# Minibinder design against a rubrerythrin diiron-binding domain-containing protein

Target sequence: MSLAFSPAELYNIAIAVERRGAAFYDTLARSCQTAEVQKAFLALAAVEHQHIQTFQKLLAAAPKTAGEGADSEEYAGYFKALVDSSVFNDDLATSELVTQVDSDAQALEVGIGAEKDSILFYEQLRDIIAGDASDDINRIISEEKAHLRTLVEIKNRIK

Starting binder sequence: SEKEIIKKIEKLYKEAKKKSKEFYSMRGSILAILSAALLEKSEIVGMTKESLESVLKIAEKFVN

A model of the two together, with the target as the first chain:
Amino acid sequence: MSLAFSPAELYNIAIAVERRGAAFYDTLARSCQTAEVQKAFLALAAVEHQHIQTFQKLLAAAPKTAGEGADSEEYAGYFKALVDSSVFNDDLATSELVTQVDSDAQALEVGIGAEKDSILFYEQLRDIIAGDASDDINRIISEEKAHLRTLVEIKNRIK
Amino acid sequence: SEKEIIKKIEKLYKEAKKKSKEFYSMRGSILAILSAALLEKSEIVGMTKESLESVLKIAEKFVN
């Protein structure tokens, strides 16, 4: 039995998710009214960029020929291009998110939801990636959970 | 019934695109990325029924 996606494919998917997450938090930061909330979202965006670097290192070390025979350099390039050019890059553009968020409390609720969704995604990724990468994914999950606690704490203070 | 599973994935992809345009959601983005990646790989190199089902189960967790 083979994996549905190779390690390289999964890391490219994770990079796409992280890029979307970074853009998401950057947009929330621009929608915020207070410096405290803005700084929190900017810090979260910076951590998402660090996660991209983690997955880029994992991708560079990944076997080129694993899984269901889809790891050639040409195929990997097509796969990366597909993921990078997702229609969703335009759908959550800054302008649309800004019009839907009217307060710091609402921005924090959106961010809390995004953290929960990211945690769910990385838990699924961890369950299908074997070996040494599990430690890196577990560290990312721990960071996402810490982010969730931080956003909830800020939301509770703002009232 | 690989064809049936692929139709389910196509439906999930279309739903993810629609939801992403209606309100901001990281869940929608994740679902769209997973669905698109699965459809593309299936079209280029094919995937077994077991492989398709395993990723579909993961993607469905993001549907709500």

All structures and outcomes described here are computed predictions, and none comes from a binding measurement.

## Binder helices 2 and 3 and the loop between them

The first design puts V45E into the binder: a probable impairment of binding relative to the template, meaning the best design so far and here the starting sequence. V45, at the end of helix 2, only grazes target A70, and the glutamate finds no lasting partner. Elsewhere, binder E40 gains contact with target Y78 and binder K41 with target A4, while binder M26 comes away from target D117. These scattered shifts offer no clear cause. The template keeps V45.

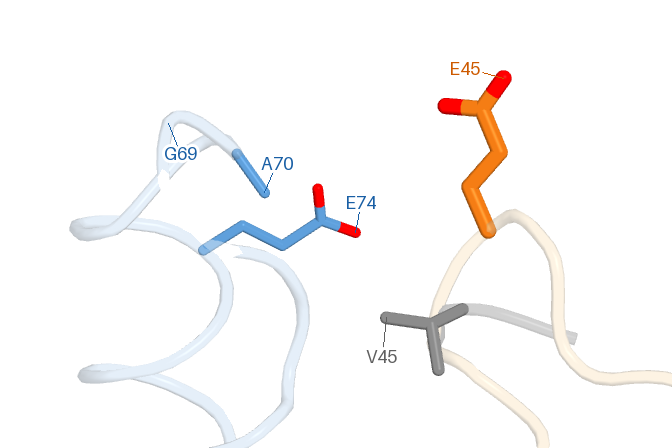
Binder V45E near target G69, A70 and E74, with the old side chain in gray, the new one in orange and target residues in blue. Here and below, any dashes link polar atoms that lie close in one sampled model; a bond that most other predictions lack is treated as absent in the text.

After A32I, predicted binding is sharply reduced. In helix 2, A32 rests against target F88, whereas the isoleucine merely brushes target D90. Binder I33 and L34 pick up target I13, and binder E40 picks up target Y78, but binder M26 loses its packing against target V17, R20 and G21. The branched side chain may be too bulky for the space beside F88, altering how the helix sits. A32 stays.

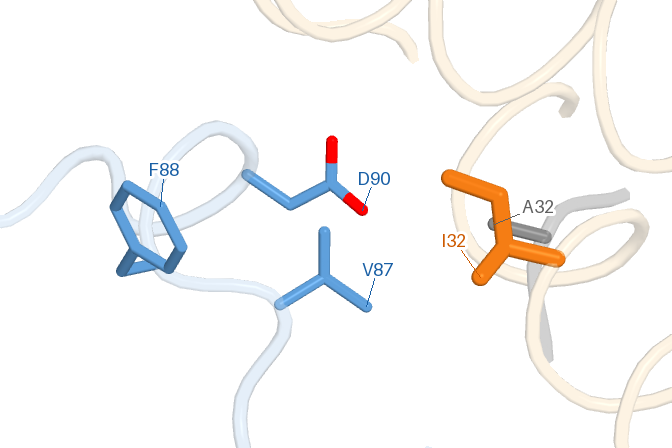
Binder A32I with target V87, F88 and D90.

Our calculations indicate that F62R strongly disfavors complex formation. F62, in helix 3, lays its ring against target L120 and F121. With arginine there, the model cannot place the binder reliably, so the new contacts are unknown. A charged, flexible side chain is presumably a poor cover for this nonpolar patch, and the mutation is dropped.

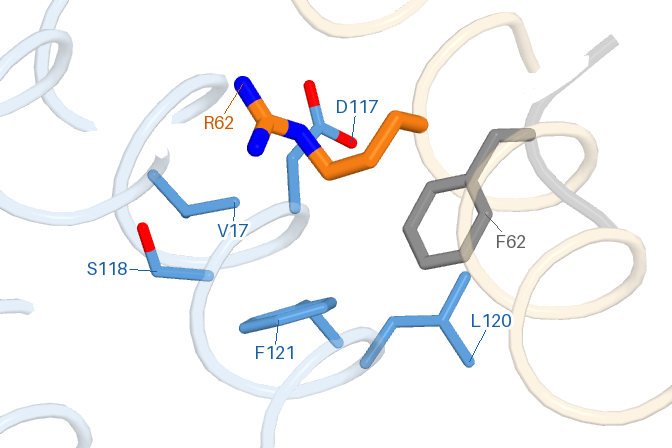
Binder F62R overlaid on the template's pose, with target D117, L120 and F121.

Per the model, T48H probably impairs recognition of the target. Position 48 lies in the binder loop between helices 2 and 3, and neither threonine nor histidine keeps up a contact with the target. The interface therefore does not explain the result. T48 is retained.

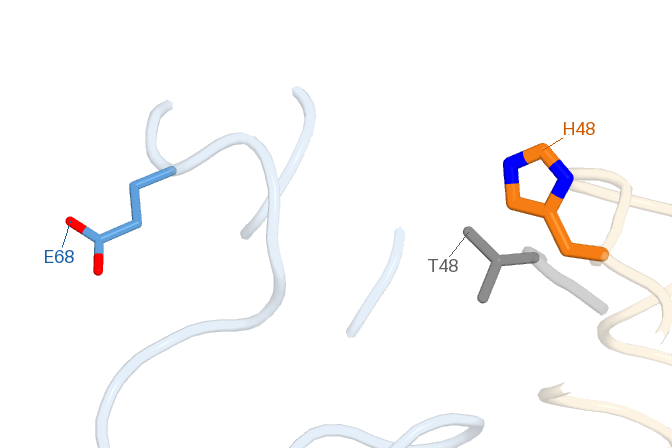
Binder T48H with target E68.

The F62Q design is predicted to bind far more loosely than the template. It yields no trustworthy arrangement of the complex in place of the one where F62 meets target L120 and F121. Glutamine is neutral, so charge alone cannot account for both substitutions at this position, and loss of the large nonpolar ring is a likelier common cause. The template is unchanged.

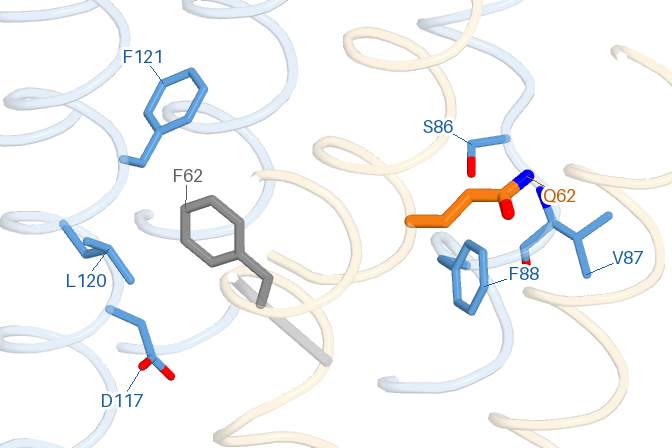
Binder F62Q overlaid on the template's pose, with target F88, D117, L120 and F121.

## The helix 1 rim and the binder's packing face

With S20I, the modelled complex seems much more loosely bound. S20 sits in helix 1 at the rim of the interface, just within reach of target D91 and L92. The isoleucine design has no well-defined binding position. A bulky nonpolar group may crowd this rim or sit poorly beside the aspartate, though no contacts are available to confirm it. Serine stays.

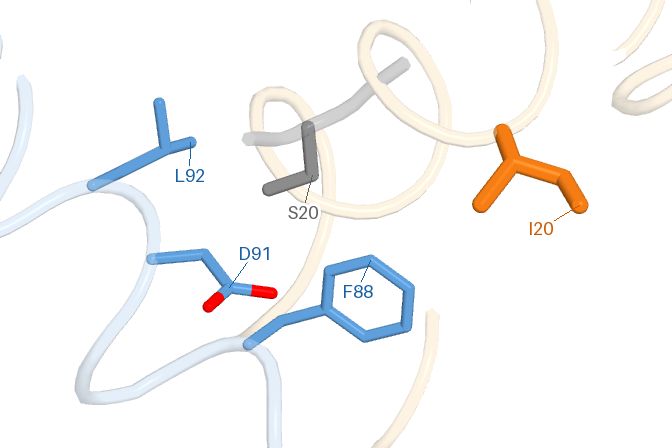
Binder S20I overlaid on the template's pose, with target F88, D91 and L92.

V55Y brings a large predicted impairment. V55, in helix 3, lies against target F5, a ring also contacted by binder A37, L38 and K41. With tyrosine, the model is unsure where the binder belongs. The likely difficulty is fitting a much larger side chain into an already well-occupied spot, and the mutation is not kept.

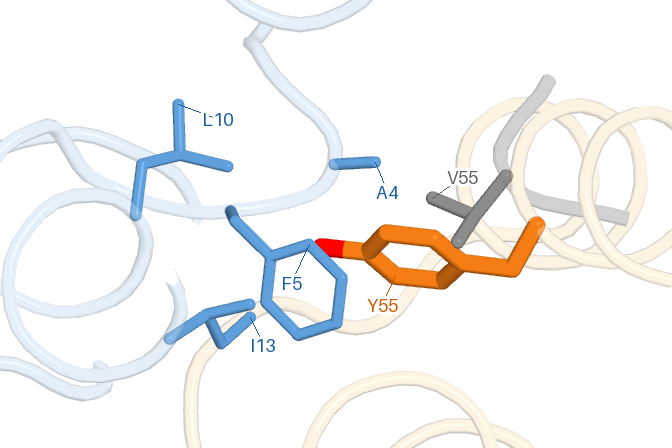
Binder V55Y overlaid on the template's pose, with target A4, F5, L10 and I13.

Computed binding after K41M is greatly reduced. K41, in helix 2, uses its whole length: it packs against target F5, E9 and Y75, forms a salt bridge with E9, and hydrogen bonds to the backbone of target A4. Methionine offers a similar nonpolar stem without the charged tip, and the design does not dock convincingly. This suggests that the polar interactions help fix the binder in place. K41 remains.

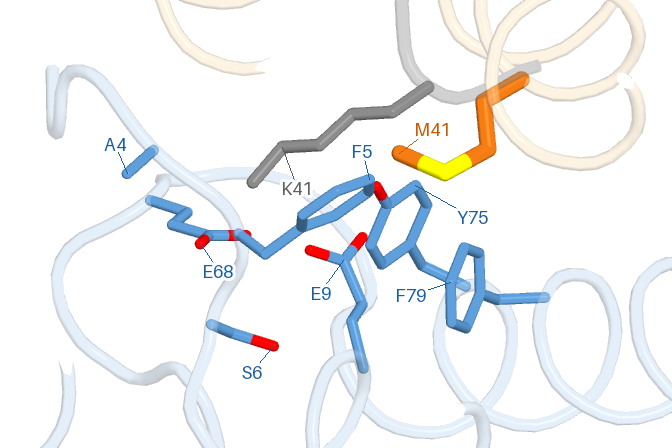
Binder K41M with target A4, F5, E9 and Y75.

The calculations indicate that F62L heavily disfavors the complex. Leucine preserves the hydrophobic character of the residue facing target L120 and F121, yet the binder's placement again becomes uncertain. Taken with the arginine and glutamine designs, this implies that the patch needs the size or flat shape of the ring, beyond simple hydrophobicity. The template keeps F62.

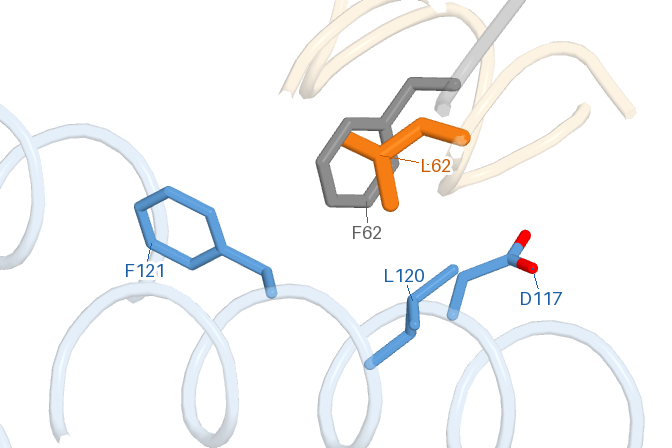
Binder F62L with target D117, L120 and F121.

According to the model, S20G probably impairs recognition severely. Glycine removes the side chain that lightly touches target D91 and L92, and no dependable complex emerges. Crowding cannot explain this one. Glycine tends to destabilize helices, so it and isoleucine may disturb this part of helix 1 in different ways. S20 is kept.

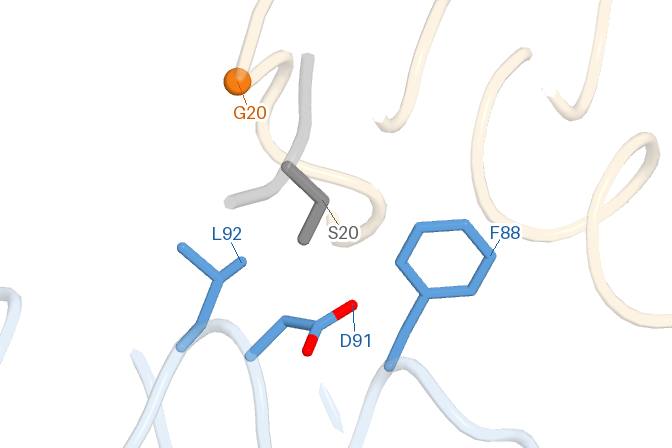
Binder S20G overlaid on the template's pose, with target F88, D91 and L92.

## The start of binder helix 2 and neighboring helix 1

The M26R design is predicted to bind far more tightly than the template. M26, at the start of helix 2, packs against target V17, R20, G21, A114 and D117. Arginine keeps the contacts with A114 and D117 and exchanges the others for a salt bridge to target E48 and a hydrogen bond to target S118. Farther along the helix, binder L34 gains target I13 and binder K41 gains target Y78.

The site apparently suits a long side chain with a positive tip, which can lie along the target's surface and still satisfy acidic and hydroxyl groups that methionine leaves unpaired. M26R is carried forward as the new template.

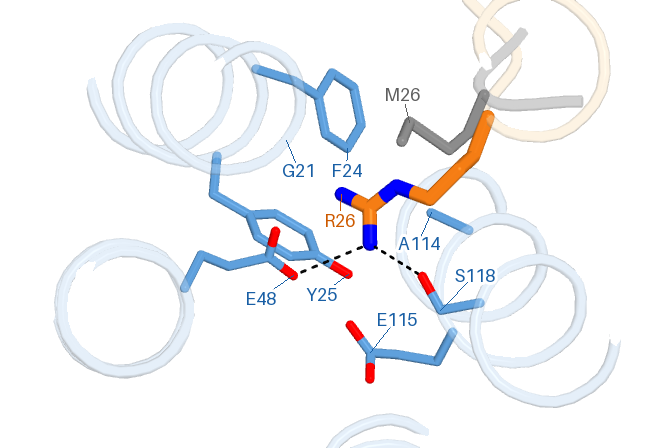
Binder M26R with target G21, Y25, E48, A114 and S118.

With K17R added, the computed complex seems far more loosely bound than the M26R template. K17, in helix 1, has no persistent target contact, while the arginine forms a salt bridge with target D90. That contact does not explain the decline, and it shows that an extra ion pair need not improve a design. K17 stays.

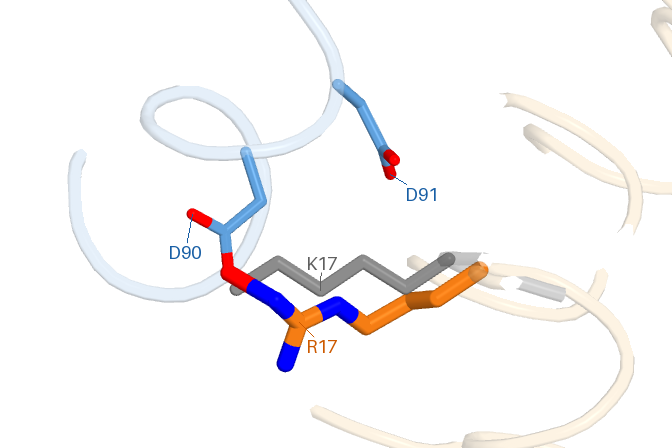
Binder K17R with target D90 and D91.

For S20F, the prediction is a major impairment. In this template, binder S20 only skims target R20, and phenylalanine leaves the binder without a settled position. Branched, aromatic and absent side chains all fare badly here. Since serine's contacts are so light, its value may lie in the binder's local structure. The mutation is discarded.

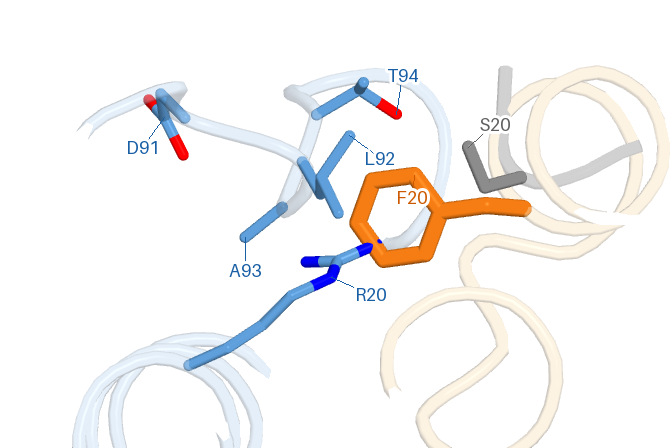
Binder S20F overlaid on the template's pose, with target R20, D91 and L92.

## From the end of binder helix 2 into helix 3

After V45E, this time alongside M26R, predicted binding is much reduced. Valine makes no stable target contact in this template, but the glutamate comes close to target E9, which is also negative. Binder R26 gains packing with target V17, and binder K41 loses target Y78. Repulsion may add to the penalty here, although that close approach is not seen in the earlier V45E design and is unlikely to be the whole explanation. V45 is retained.

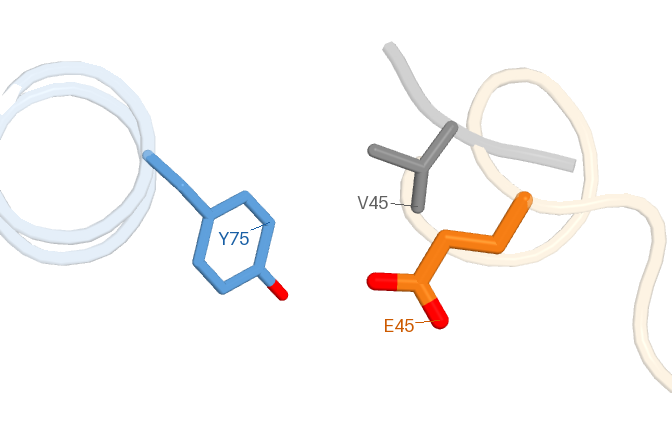
Binder V45E with target Y75.

Our calculations indicate that V55G favors complex formation. The valine's packing against target F5 gives way to a glancing contact between glycine and target A4, and binder S51 stops packing against A4. These losses do not themselves explain a gain. One reading, consistent with V55Y, is that less bulk lets helix 3 settle more comfortably beside the target's N-terminal loop. The template becomes M26R/V55G.

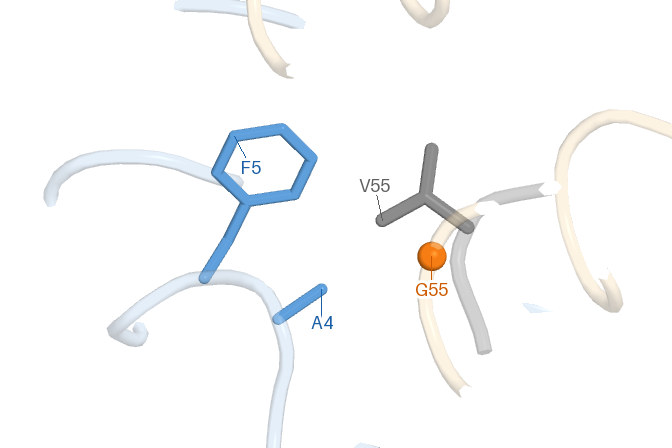
Binder V55G with target A4 and F5.

Per the model, G46I probably weakens recognition a great deal. G46 begins the loop after helix 2 and has no regular contact with the target, and the isoleucine design cannot be positioned with any certainty. Glycine at the end of a helix often adopts backbone angles that are difficult for branched residues, so the damage may be to the binder's own turn. G46 stays.

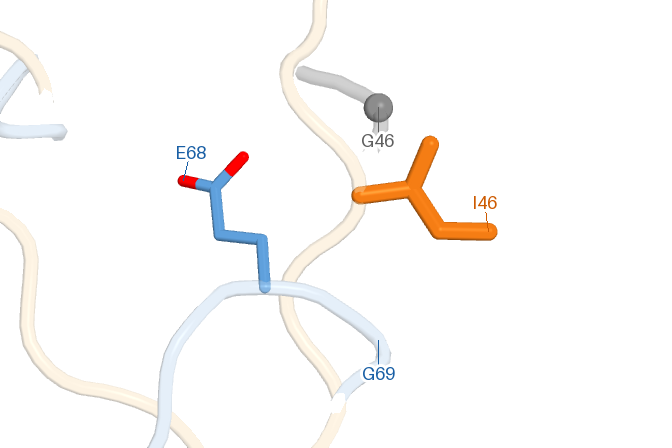
Binder G46I overlaid on the template's pose, with target E68 and G69.

The I58K design is expected to be a far looser binder than the template. I58, in helix 3, sits against target I128, which lysine hardly touches. The binder shifts on the target: its I33 gains target I13, but its R26 loses target Y25 and its K41 loses packing with target F5 and E9. The nonpolar contact at position 58 appears to help hold distant parts of the interface in register. The mutation is not adopted.

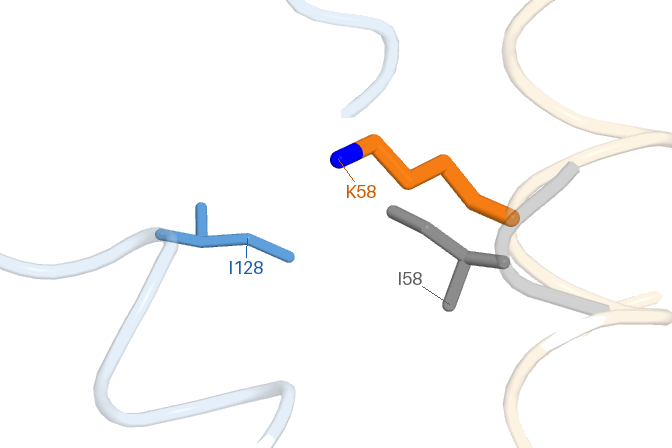
Binder I58K with target I128.

With S51Y, the predicted complex seems more loosely bound. S51, early in helix 3, hydrogen bonds to the backbone of target L3. Tyrosine instead packs against target L3 and A4 and bonds to the A4 backbone. Binder R26 gains target V17 and a salt bridge to target E115 but loses target Y25, while binder I33 trades target A16 and V17 for I13. The added local contact may come at the cost of a poorer seat for helix 2. S51 is kept.

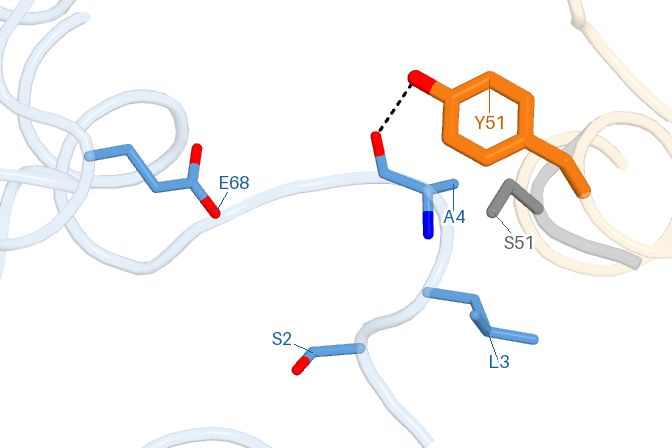
Binder S51Y with target S2, L3, A4 and E68.

## The interface as a whole

The best design overall is M26R/V55G. It is predicted to bind far better than the starting sequence, and its interface is modelled with confidence.

Final binder sequence: SEKEIIKKIEKLYKEAKKKSKEFYSRRGSILAILSAALLEKSEIVGMTKESLESGLKIAEKFVN

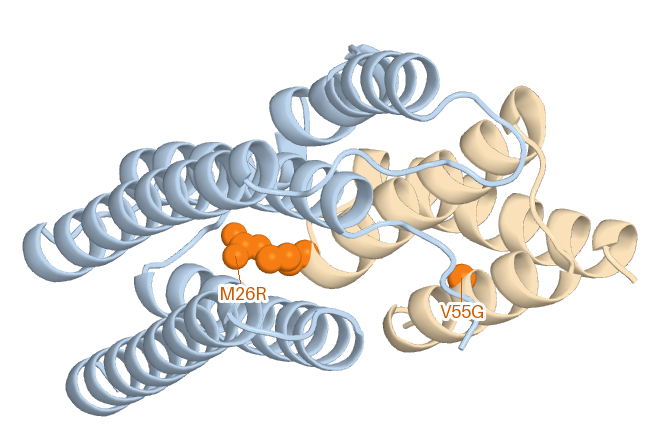
The whole final complex, with the target in pale blue, the binder in pale orange and the M26R/V55G positions as orange spheres.

The predictions favor a binder whose helix 2 presents a nonpolar middle with positive charges toward both ends. Binder I30, I33, L34, A36, A37 and L38 cover a surface that includes target F5, I13, A16, V17, F88 and F121. At one end, arginine at binder position 26 gives the largest predicted gain, reaching target E48 and S118, while binder R27 pairs with target D117. At the other, position 41 favors lysine, whose charged tip can engage target E9 and the A4 backbone. On helix 3, the model prefers phenylalanine at 62 against target L120 and F121, and nonpolar isoleucine at 58 against target I128.

Around these contacts, the predictions favor small binder residues: alanine at 32, serine at 20 and 51, and glycine at 46 and 55. Small residues are not interchangeable, as S20G shows. The changes to avoid are added bulk at those positions, glutamate at 45, lysine at 58, and loss of the charge at 41 or the ring at 62. Even positions with no target contact, such as 17 and 48, carry a predicted cost for the mutations tried, so a new contact is best judged by its effect on the whole modelled complex.